Q: The target is ribosome-binding factor A from Mycoplasmatota.

Target sequence: MSSYKKERLENQITYILNSTILTEIENPIVKLGQVTYVKLSPDFGVAKVFLDCLDRKQITKVVNAFKKTISVFKTALSKQLTIRKVPHLHFVVDMAIDNALAIDAILNEIKNENNS

Starting nanobody, numbered sequentially along its chain: QVQLQESGGGLVMTGGSLRLSCAVSGRTDSLNFVAWFRQAPGKEREFVSGMNLFDGTTYSADSVKDRFTISRDKTKNTVYLQMNSLKPEDTAVYYCAASKRFLRFFRYQPERYAYWGQGTQVTVSS

The predicted pose of the binder on its target:
């Protein structure tokens, strides 16, 4: 399967999951979260679902709430995807912003030293 | 491997209009979100307007939502910012930025965008 088809499916899954949070989920902890992107395994059997939330102190609670709510997400995917088999969902923390913030803090510290 | 290049900036009178263009090239099939930011002298970059590339949903800062419109031409891989009713406080360098991530909650945070253009100057005179 071409890389375009895989990436389009990843984007479609991301959209469906985020819509499901808004329209079908009542759990307030789940509503604190957002799916930032999805990565499919090469065989399309597993979807790694990357999660973030505004208050990162709560990210563990959010991930756990998504795990407890997985059946609603799987049902939404089965109804809206055109593929025959819904991938298994694996919820993980999106660490990209944490890495970027750590780099910015180091750079600001260097600037402050030069200005003193 | 994504490159962004802005164009369309310039000098315009108060009340005038400009259209900015952002040409997006390289591995564009993985991008999820594109946005315009602006930075006035002595200020931080601020979000202006953005678009989810999958479904076309758009977002605009409250200060510009009635005056600026983000749009896209898929065939040219180009994103536009139509700026109407320009005011002196709109004077800034305008940047195009892109991310592989869906950014609804986080669209305002420049650190969420991995790809940036060089910027184009917009100057609004009274």
């Amino acid at each position: 399967m071409s890389s375009y088809k895989k990436e389009r499916l990843e984007n479609q899954i991301t959209y469906i999951l985020n819509s499901t949070i808004l329209t079908e989920i009542e759990n307030p902890i789940v509503k604190l979260g957002q799916v930032t992107y999805v990565k499919l395994s090469p065989d399309f059997g597993v979807a790694k679902v990357f999660l973030d939330c505004l208050d990162r102190k709560q990210i563990t609670k959010v991930v756990n709430a998504f795990k407890k709510t997985i059946s609603v997400f799987k049902t939404a995917l089965s109804k809206q995807l055109t593929i025959r088999k819904v991938p298994h969902l694996h919820f993980v923390v999106d660490m990209a912003i944490d890495n970027a913030l750590a780099i910015d803090a180091i750079l600001n510290e260097i600037k402050n030293e030069n200005n003193s | 491997q994504v490159q962004l290049q802005e164009s369309g900036g310039g000098l315009v009178m108060t009340g005038g209009s400009l259209r900015l263009s952002c040409a997006v090239s390289g591995r564009t099939d993985s991008l999820n979100f594109v946005a315009w930011f602006r930075q006035a002298p002595g200020k931080e970059r601020e979000f202006v307007s953005g678009m989810n590339l999958f479904d076309g949903t758009t977002y605009s800062a409250d200060s510009v939502k009635d005056r600026f419109t983000i749009s896209r031409d898929k065939t040219k891989n180009t994103v536009y910012l139509q700026m109407n009713s320009l005011k002196p406080e709109d004077t800034a360098v305008y940047y195009c930025a892109a991310s592989k991530r869906f950014l609804r909650f986080f669209r305002y945070q420049p650190e969420r965008y991995a790809y940036w253009g060089q910027g184009t100057q917009v100057t609004v005179s009274s």

A: All structures and binding effects discussed here come from computation rather than measurement.

Q: Is Arg101→His, in the binder's CDR3 loop, favourable or unfavourable for binding?

A: Unfavourable, by prediction. Arg101 lies against the target's Thr36 and Tyr37 and forms a salt bridge with its Asp94. Histidine is shorter and mostly uncharged, which may explain why this design has no reliable pose. The starting sequence remains the parent, the best design so far.

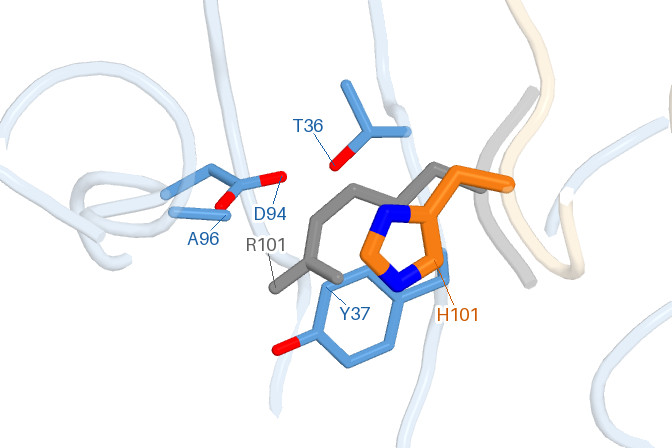
Arg101→His near target Thr36, Tyr37 and Asp94, with the old side chain gray, the new one orange and target residues blue. In every panel, a dashed line is a polar contact in that particular model; only those that persist from model to model count as bonds in the text.

Q: Any binding benefit from Arg112→Val, also in CDR3?

A: Yes, a predicted benefit, and this becomes the parent. Valine gives up a salt bridge with target Asp52 but still touches target Ile97. Binder Phe106 and Glu111 gain contacts with the target's Ile97 and Ala100, respectively, although some contacts with its Gln34 go. A compact side chain may let the loop settle against this hydrophobic helix face.

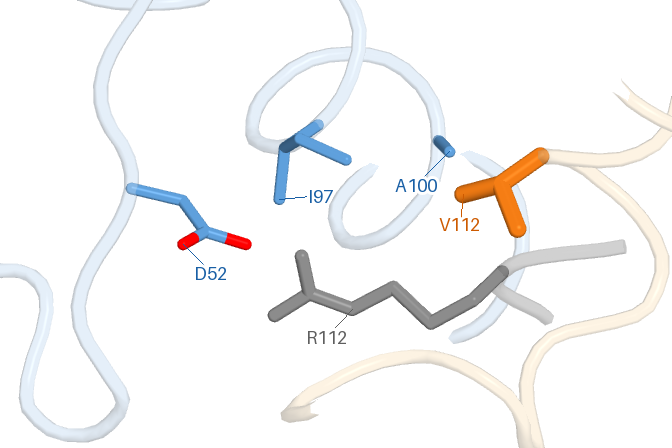
Arg112→Val beside target Asp52, Ile97 and Ala100.

Q: Does Arg104→Ala in CDR3 leave the target bound more firmly than the parent does?

A: No, less firmly in the model, so it is dropped. Arg104 rests on target Gln34, which alanine hardly reaches, and binder Phe102 loses its backbone hydrogen bond to that residue. The long side chain probably steadies the loop on the target's strand.

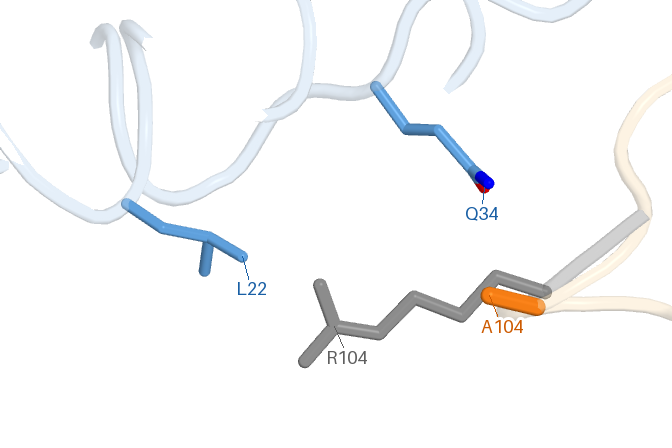
Arg104→Ala with target Leu22 and Gln34.

Q: Tell me whether Asp29→Glu, in CDR1, makes binding better or worse.

A: Neither; predicted binding looks about equal, and the parent stays. Both acids touch target Tyr4. A backbone hydrogen bond to target Asn11 disappears, while the binder's framework Glu44 gains a salt bridge with target Lys111, perhaps offsetting it.

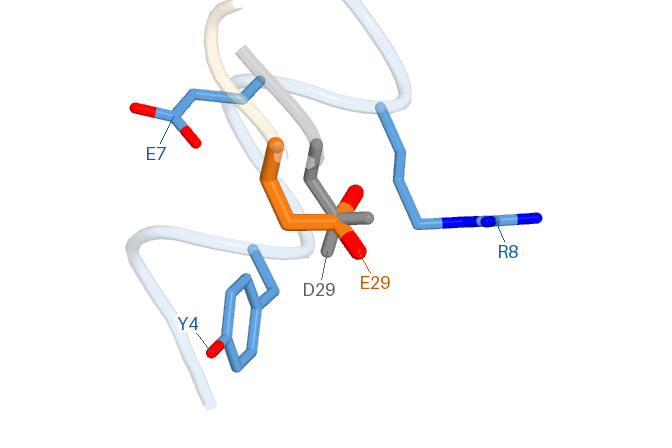
Asp29→Glu near target Tyr4, Glu7 and Arg8.

Q: How does the CDR3 variant Phe105→Leu bind compared with the parent?

A: It is predicted to bind much more weakly and is set aside. Phenylalanine covers the target's Gln34, Asp52, Cys53 and Leu54. Leucine loses Asp52 but keeps the rest and adds a backbone hydrogen bond to Gln34. It may fill the space less well in this loop, though the contacts hardly explain so large a drop.

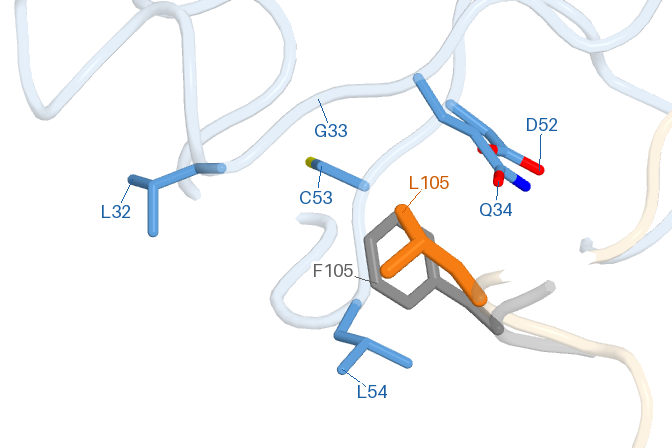
Phe105→Leu among target Gln34, Asp52, Cys53 and Leu54.

Q: Does the binder bind better with Phe54→Trp in CDR2 plus Phe102→Asn, Phe105→Leu and Gln109→Leu in CDR3?

A: Yes, far better by prediction, and all four pass into the new parent. Trp54 keeps the contacts with target Asn11, Gln12 and Tyr15. Asn102 leaves target Thr14 but preserves the backbone hydrogen bonds to Gln34 and Thr36. Leu109 adds target Asp104 to its contact with target Leu101, a natural partner for a hydrophobic side chain. Elsewhere, binder Asp29 gains a salt bridge with target Arg8. No single mutation can take the credit, and Leu105, which lets go of target Leu54 here, was harmful alone, so its effect may depend on its neighbours.

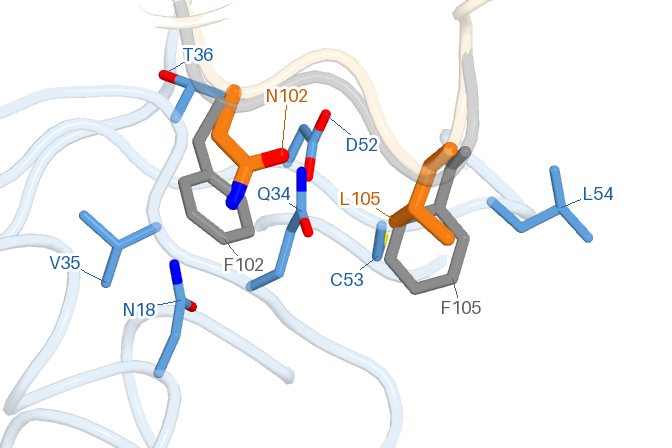
Phe102→Asn and Phe105→Leu with target Gln34, Thr36, Asp52 and Cys53.

Q: Is the reversal Trp54→Phe in the binder favourable or unfavourable?

A: Neither; it looks neutral in the model, and Trp54 stays. Either ring lies against Asn11, Gln12 and Tyr15 on the target's first helix, suggesting that the previous gain did not depend on tryptophan.

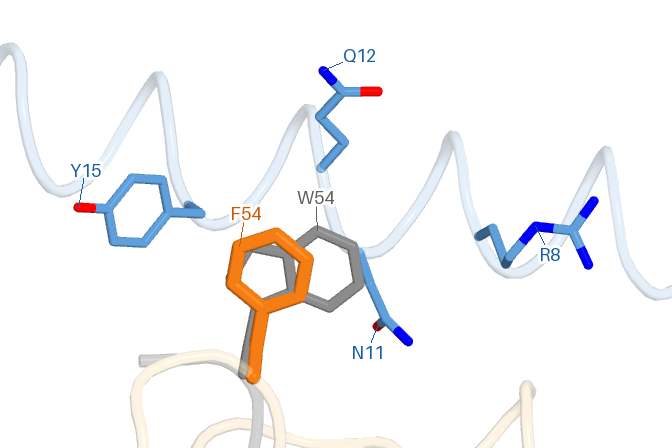
Trp54→Phe against target Asn11, Gln12 and Tyr15.

Q: Any benefit from Leu31→Thr and Asn32→Glu in CDR1, together with Arg101→Lys and Leu109→Arg in CDR3?

A: None. The set is a large predicted liability and is discarded. In the parent, Leu31 grazes target Asn11, Asn32 hydrogen-bonds to it, Arg101 pairs with target Asp94, and Leu109 sits on target Leu101. The variant has no dependable pose. Lysine keeps the positive charge, but with three other mutations present its own effect is unknown.

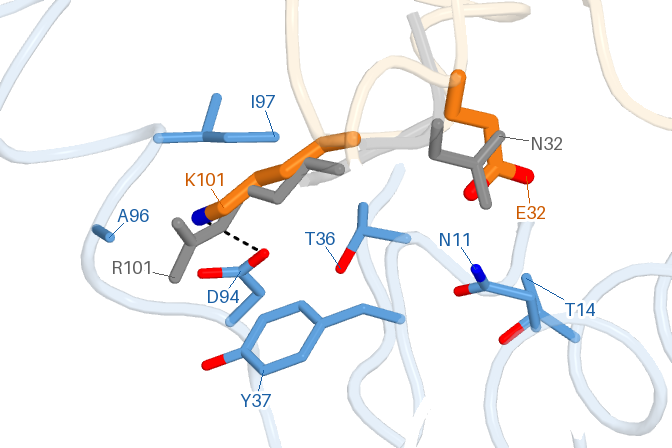
Arg101→Lys and Asn32→Glu with target Asn11, Thr36, Tyr37 and Asp94.

Q: Is the target held more firmly with the binder's Arg101→Asn alone?

A: No, far less firmly by prediction, so arginine stays. No convincing pose emerges. Asparagine is polar, but probably too short to lie along target Tyr37, and it has no charge to offer target Asp94.

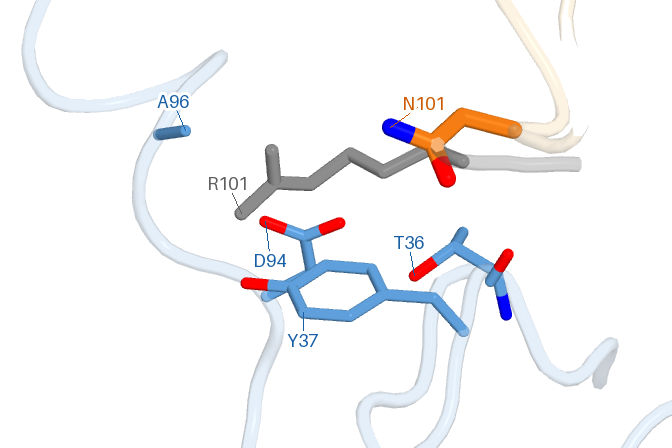
Arg101→Asn near target Thr36, Tyr37 and Asp94.

Q: Is binding better or worse with Asp55→Glu in CDR2 plus Arg101→His, Leu105→Ser and Glu111→Tyr in CDR3?

A: Worse in the model, and the parent is unchanged. Glu55 still touches target Tyr15. His101 keeps target Tyr37, but loses Thr36 and trades the Asp94 salt bridge for a hydrogen bond. Ser105 abandons the target's Gln34, Asp52 and Cys53, only brushing its Leu54. Tyr111 removes a like-charge clash with target Asp104 and reaches Leu107, but any gain there seems outweighed.

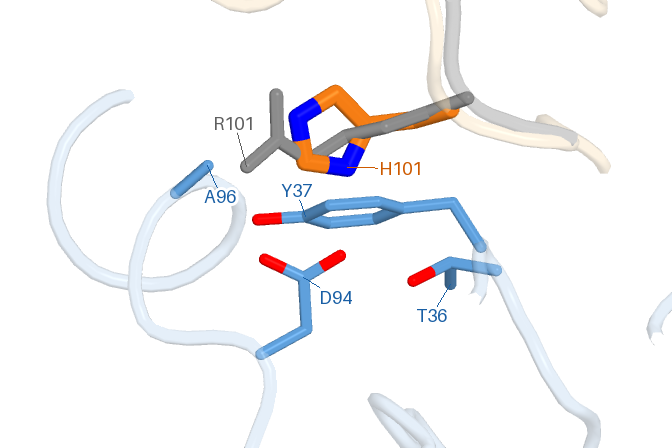
Arg101→His beside target Thr36, Tyr37 and Asp94.

Q: Describe how the binder's Arg101→Ala variant compares with the parent.

A: It is expected to bind far more weakly and is not kept. The pose becomes uncertain, plausibly because a methyl group supplies neither the packing on target Thr36 and Tyr37 nor the charge for Asp94.

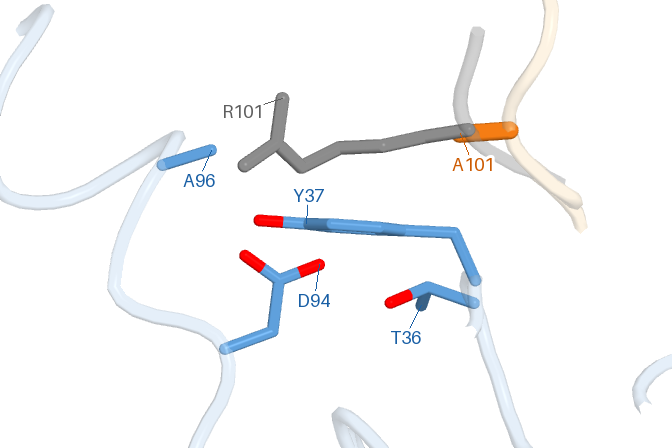
Arg101→Ala with target Thr36, Tyr37 and Asp94.

Q: Does the binder do better with Arg101→Ser?

A: No, much worse by prediction, and the parent stands. Again the model cannot place the binder reliably. A small hydroxyl apparently cannot replace arginine's long reach and its pairing with target Asp94.

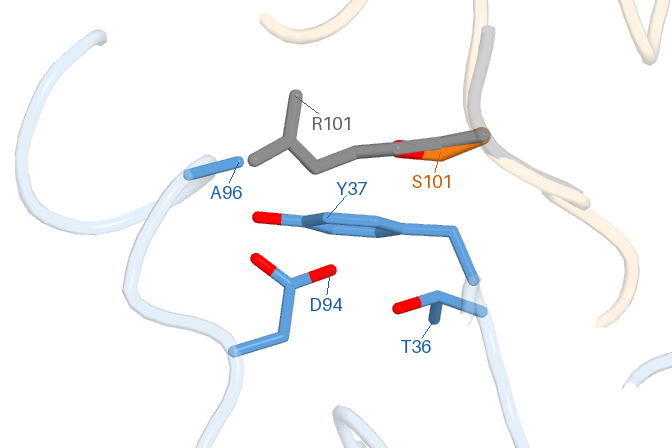
Arg101→Ser near target Thr36, Tyr37 and Asp94.

Q: Is restoring the binder's arginine with Val112→Arg favourable or unfavourable?

A: Strongly unfavourable in the model, so valine stays. Arginine leaves target Ala100 for Ile97 and regains the salt bridge with target Asp52, but comes close to the positive target Arg56. The pose shifts, and binder Asp29 loses its bonds to target Arg8 and Asn11 while approaching the negative Glu7. The recovered salt bridge seems to cost more than it brings.

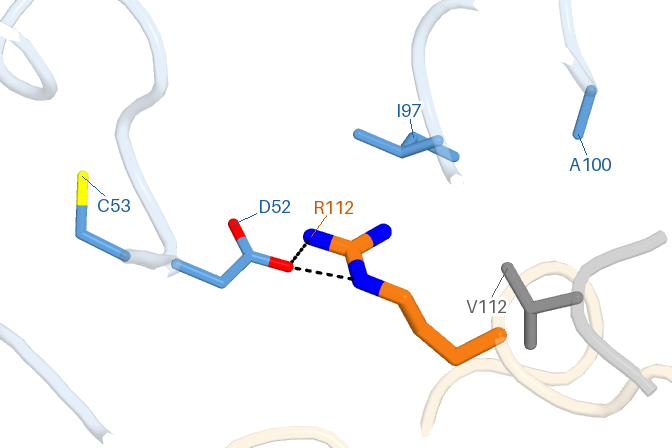
Val112→Arg among target Asp52, Cys53, Ile97 and Ala100.

Q: Any benefit from combining Trp54→Phe, Asp55→Ser, Leu109→Asn and Glu111→Gly in the binder?

A: None. They are a predicted liability and are left behind. Phe54 and Ser55 maintain the CDR2 contacts around target Tyr15. However, Asn109 scarcely meets the target's Leu101 and Asp104, and Gly111 loses its Ile103 and nearly loses Ala100. Thinner packing on that helix is a likely cause, though neither CDR3 mutation is isolated.

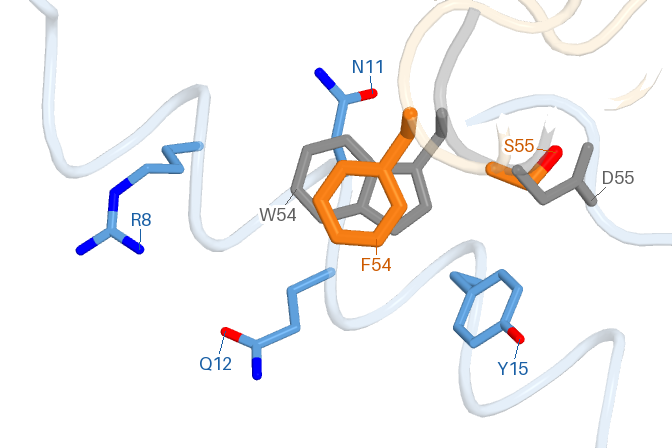
Trp54→Phe and Asp55→Ser by target Asn11, Gln12 and Tyr15.

Q: Does Leu31→Asn in CDR1 give a firmer hold on the target?

A: No, a looser one by prediction, and leucine is retained. Leu31 only skims target Asn11, and asparagine makes no lasting contact. So small a difference explains little; leucine may help shape its own loop.

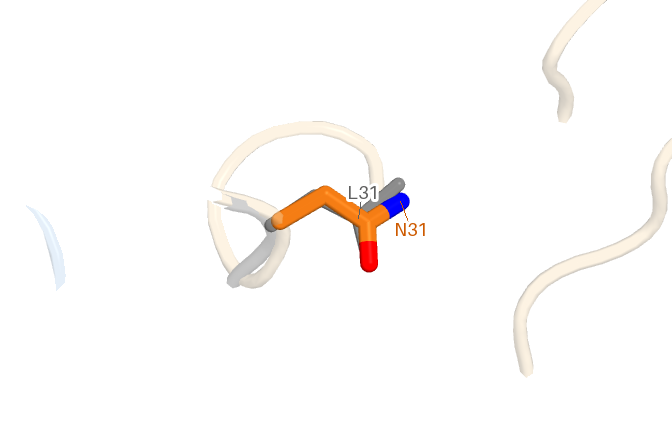
Leu31→Asn, with no target residue close enough to be drawn.

Q: Does the binder's Asn52→Ile, in CDR2, leave binding better or worse?

A: Better, as modelled, making this the parent. Neither side chain touches the target consistently. Binder Glu44 gains contact with target Lys111, while binder Asn32 loses its hydrogen bond to target Asn11. These changes do not clearly explain the gain, which may be indirect.

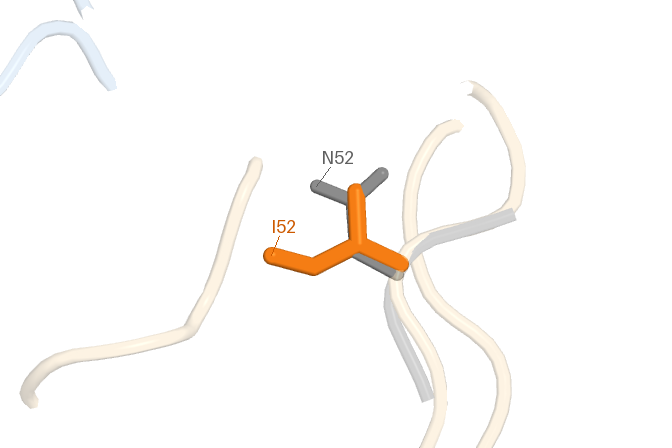
Asn52→Ile, with no target residue near enough to show.

Q: How does the binder fare with Arg27→Leu and Asp29→Ser in CDR1, plus Trp54→His and Arg101→Trp?

A: It is predicted to bind far more weakly, with no trustworthy pose, and is rejected. In the parent, Arg27 and Asp29 flank target Tyr4, Arg27 pairs with target Glu7, Trp54 lies on Tyr15, and Arg101 pairs with Asp94. Removing those charge pairs could account for the loss, but the blame cannot be divided.

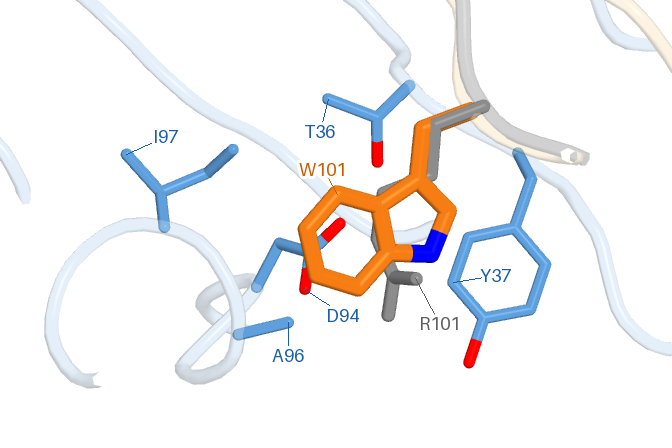
Arg101→Trp, laid onto the parent's pose, with target Thr36, Tyr37 and Asp94.

Q: Which design is best overall?

A: The one carrying Asn52→Ile, Phe54→Trp, Phe102→Asn, Phe105→Leu, Gln109→Leu and Arg112→Val. It is predicted to bind far better than the start, with a confidently modelled interface.

Final sequence: QVQLQESGGGLVMTGGSLRLSCAVSGRTDSLNFVAWFRQAPGKEREFVSGMILWDGTTYSADSVKDRFTISRDKTKNTVYLQMNSLKPEDTAVYYCAASKRNLRLFRYLPEVYAYWGQGTQVTVSS

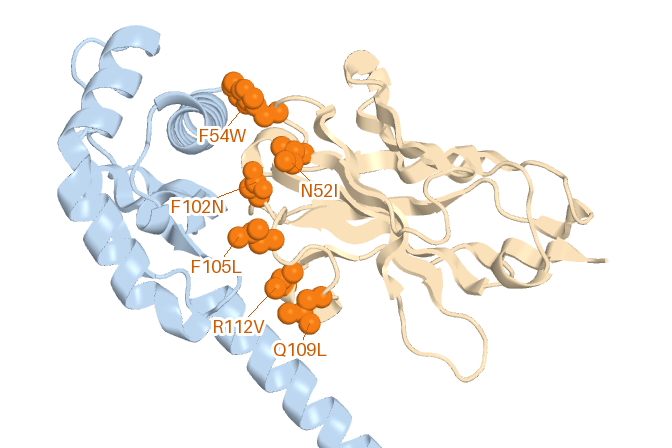
The final complex, with the target pale blue, the binder pale orange and side chains that differ from the start as orange spheres.

Q: What does this target want from a binder?

A: Above all, the predictions favour arginine at binder position 101, lying along target Thr36 and Tyr37 and paired with Asp94. Every design replacing it does worse. Nearby, they favour backbone hydrogen bonds from position 102 to the target's strand, supported by a long Arg104 on target Gln34.

They also favour hydrophobic side chains at binder positions 105 and 106 over target Cys53 and Leu54, with Leu109 and a compact Val112 against the helix bearing target Ala100 and Leu101. On the target's first helix, either phenylalanine or tryptophan serves at binder position 54, while Arg27 and Asp29 sit by target Tyr4. Leucine at binder position 31 and isoleucine at 52 are preferred to asparagine despite little direct contact.

The predictions argue against arginine at binder position 112, even with its salt bridge, and against shrinking position 104. Trimming 105, 109 or 111 calls for caution, although that evidence comes mostly from combined mutations, and Leu105 fares well only alongside other changes.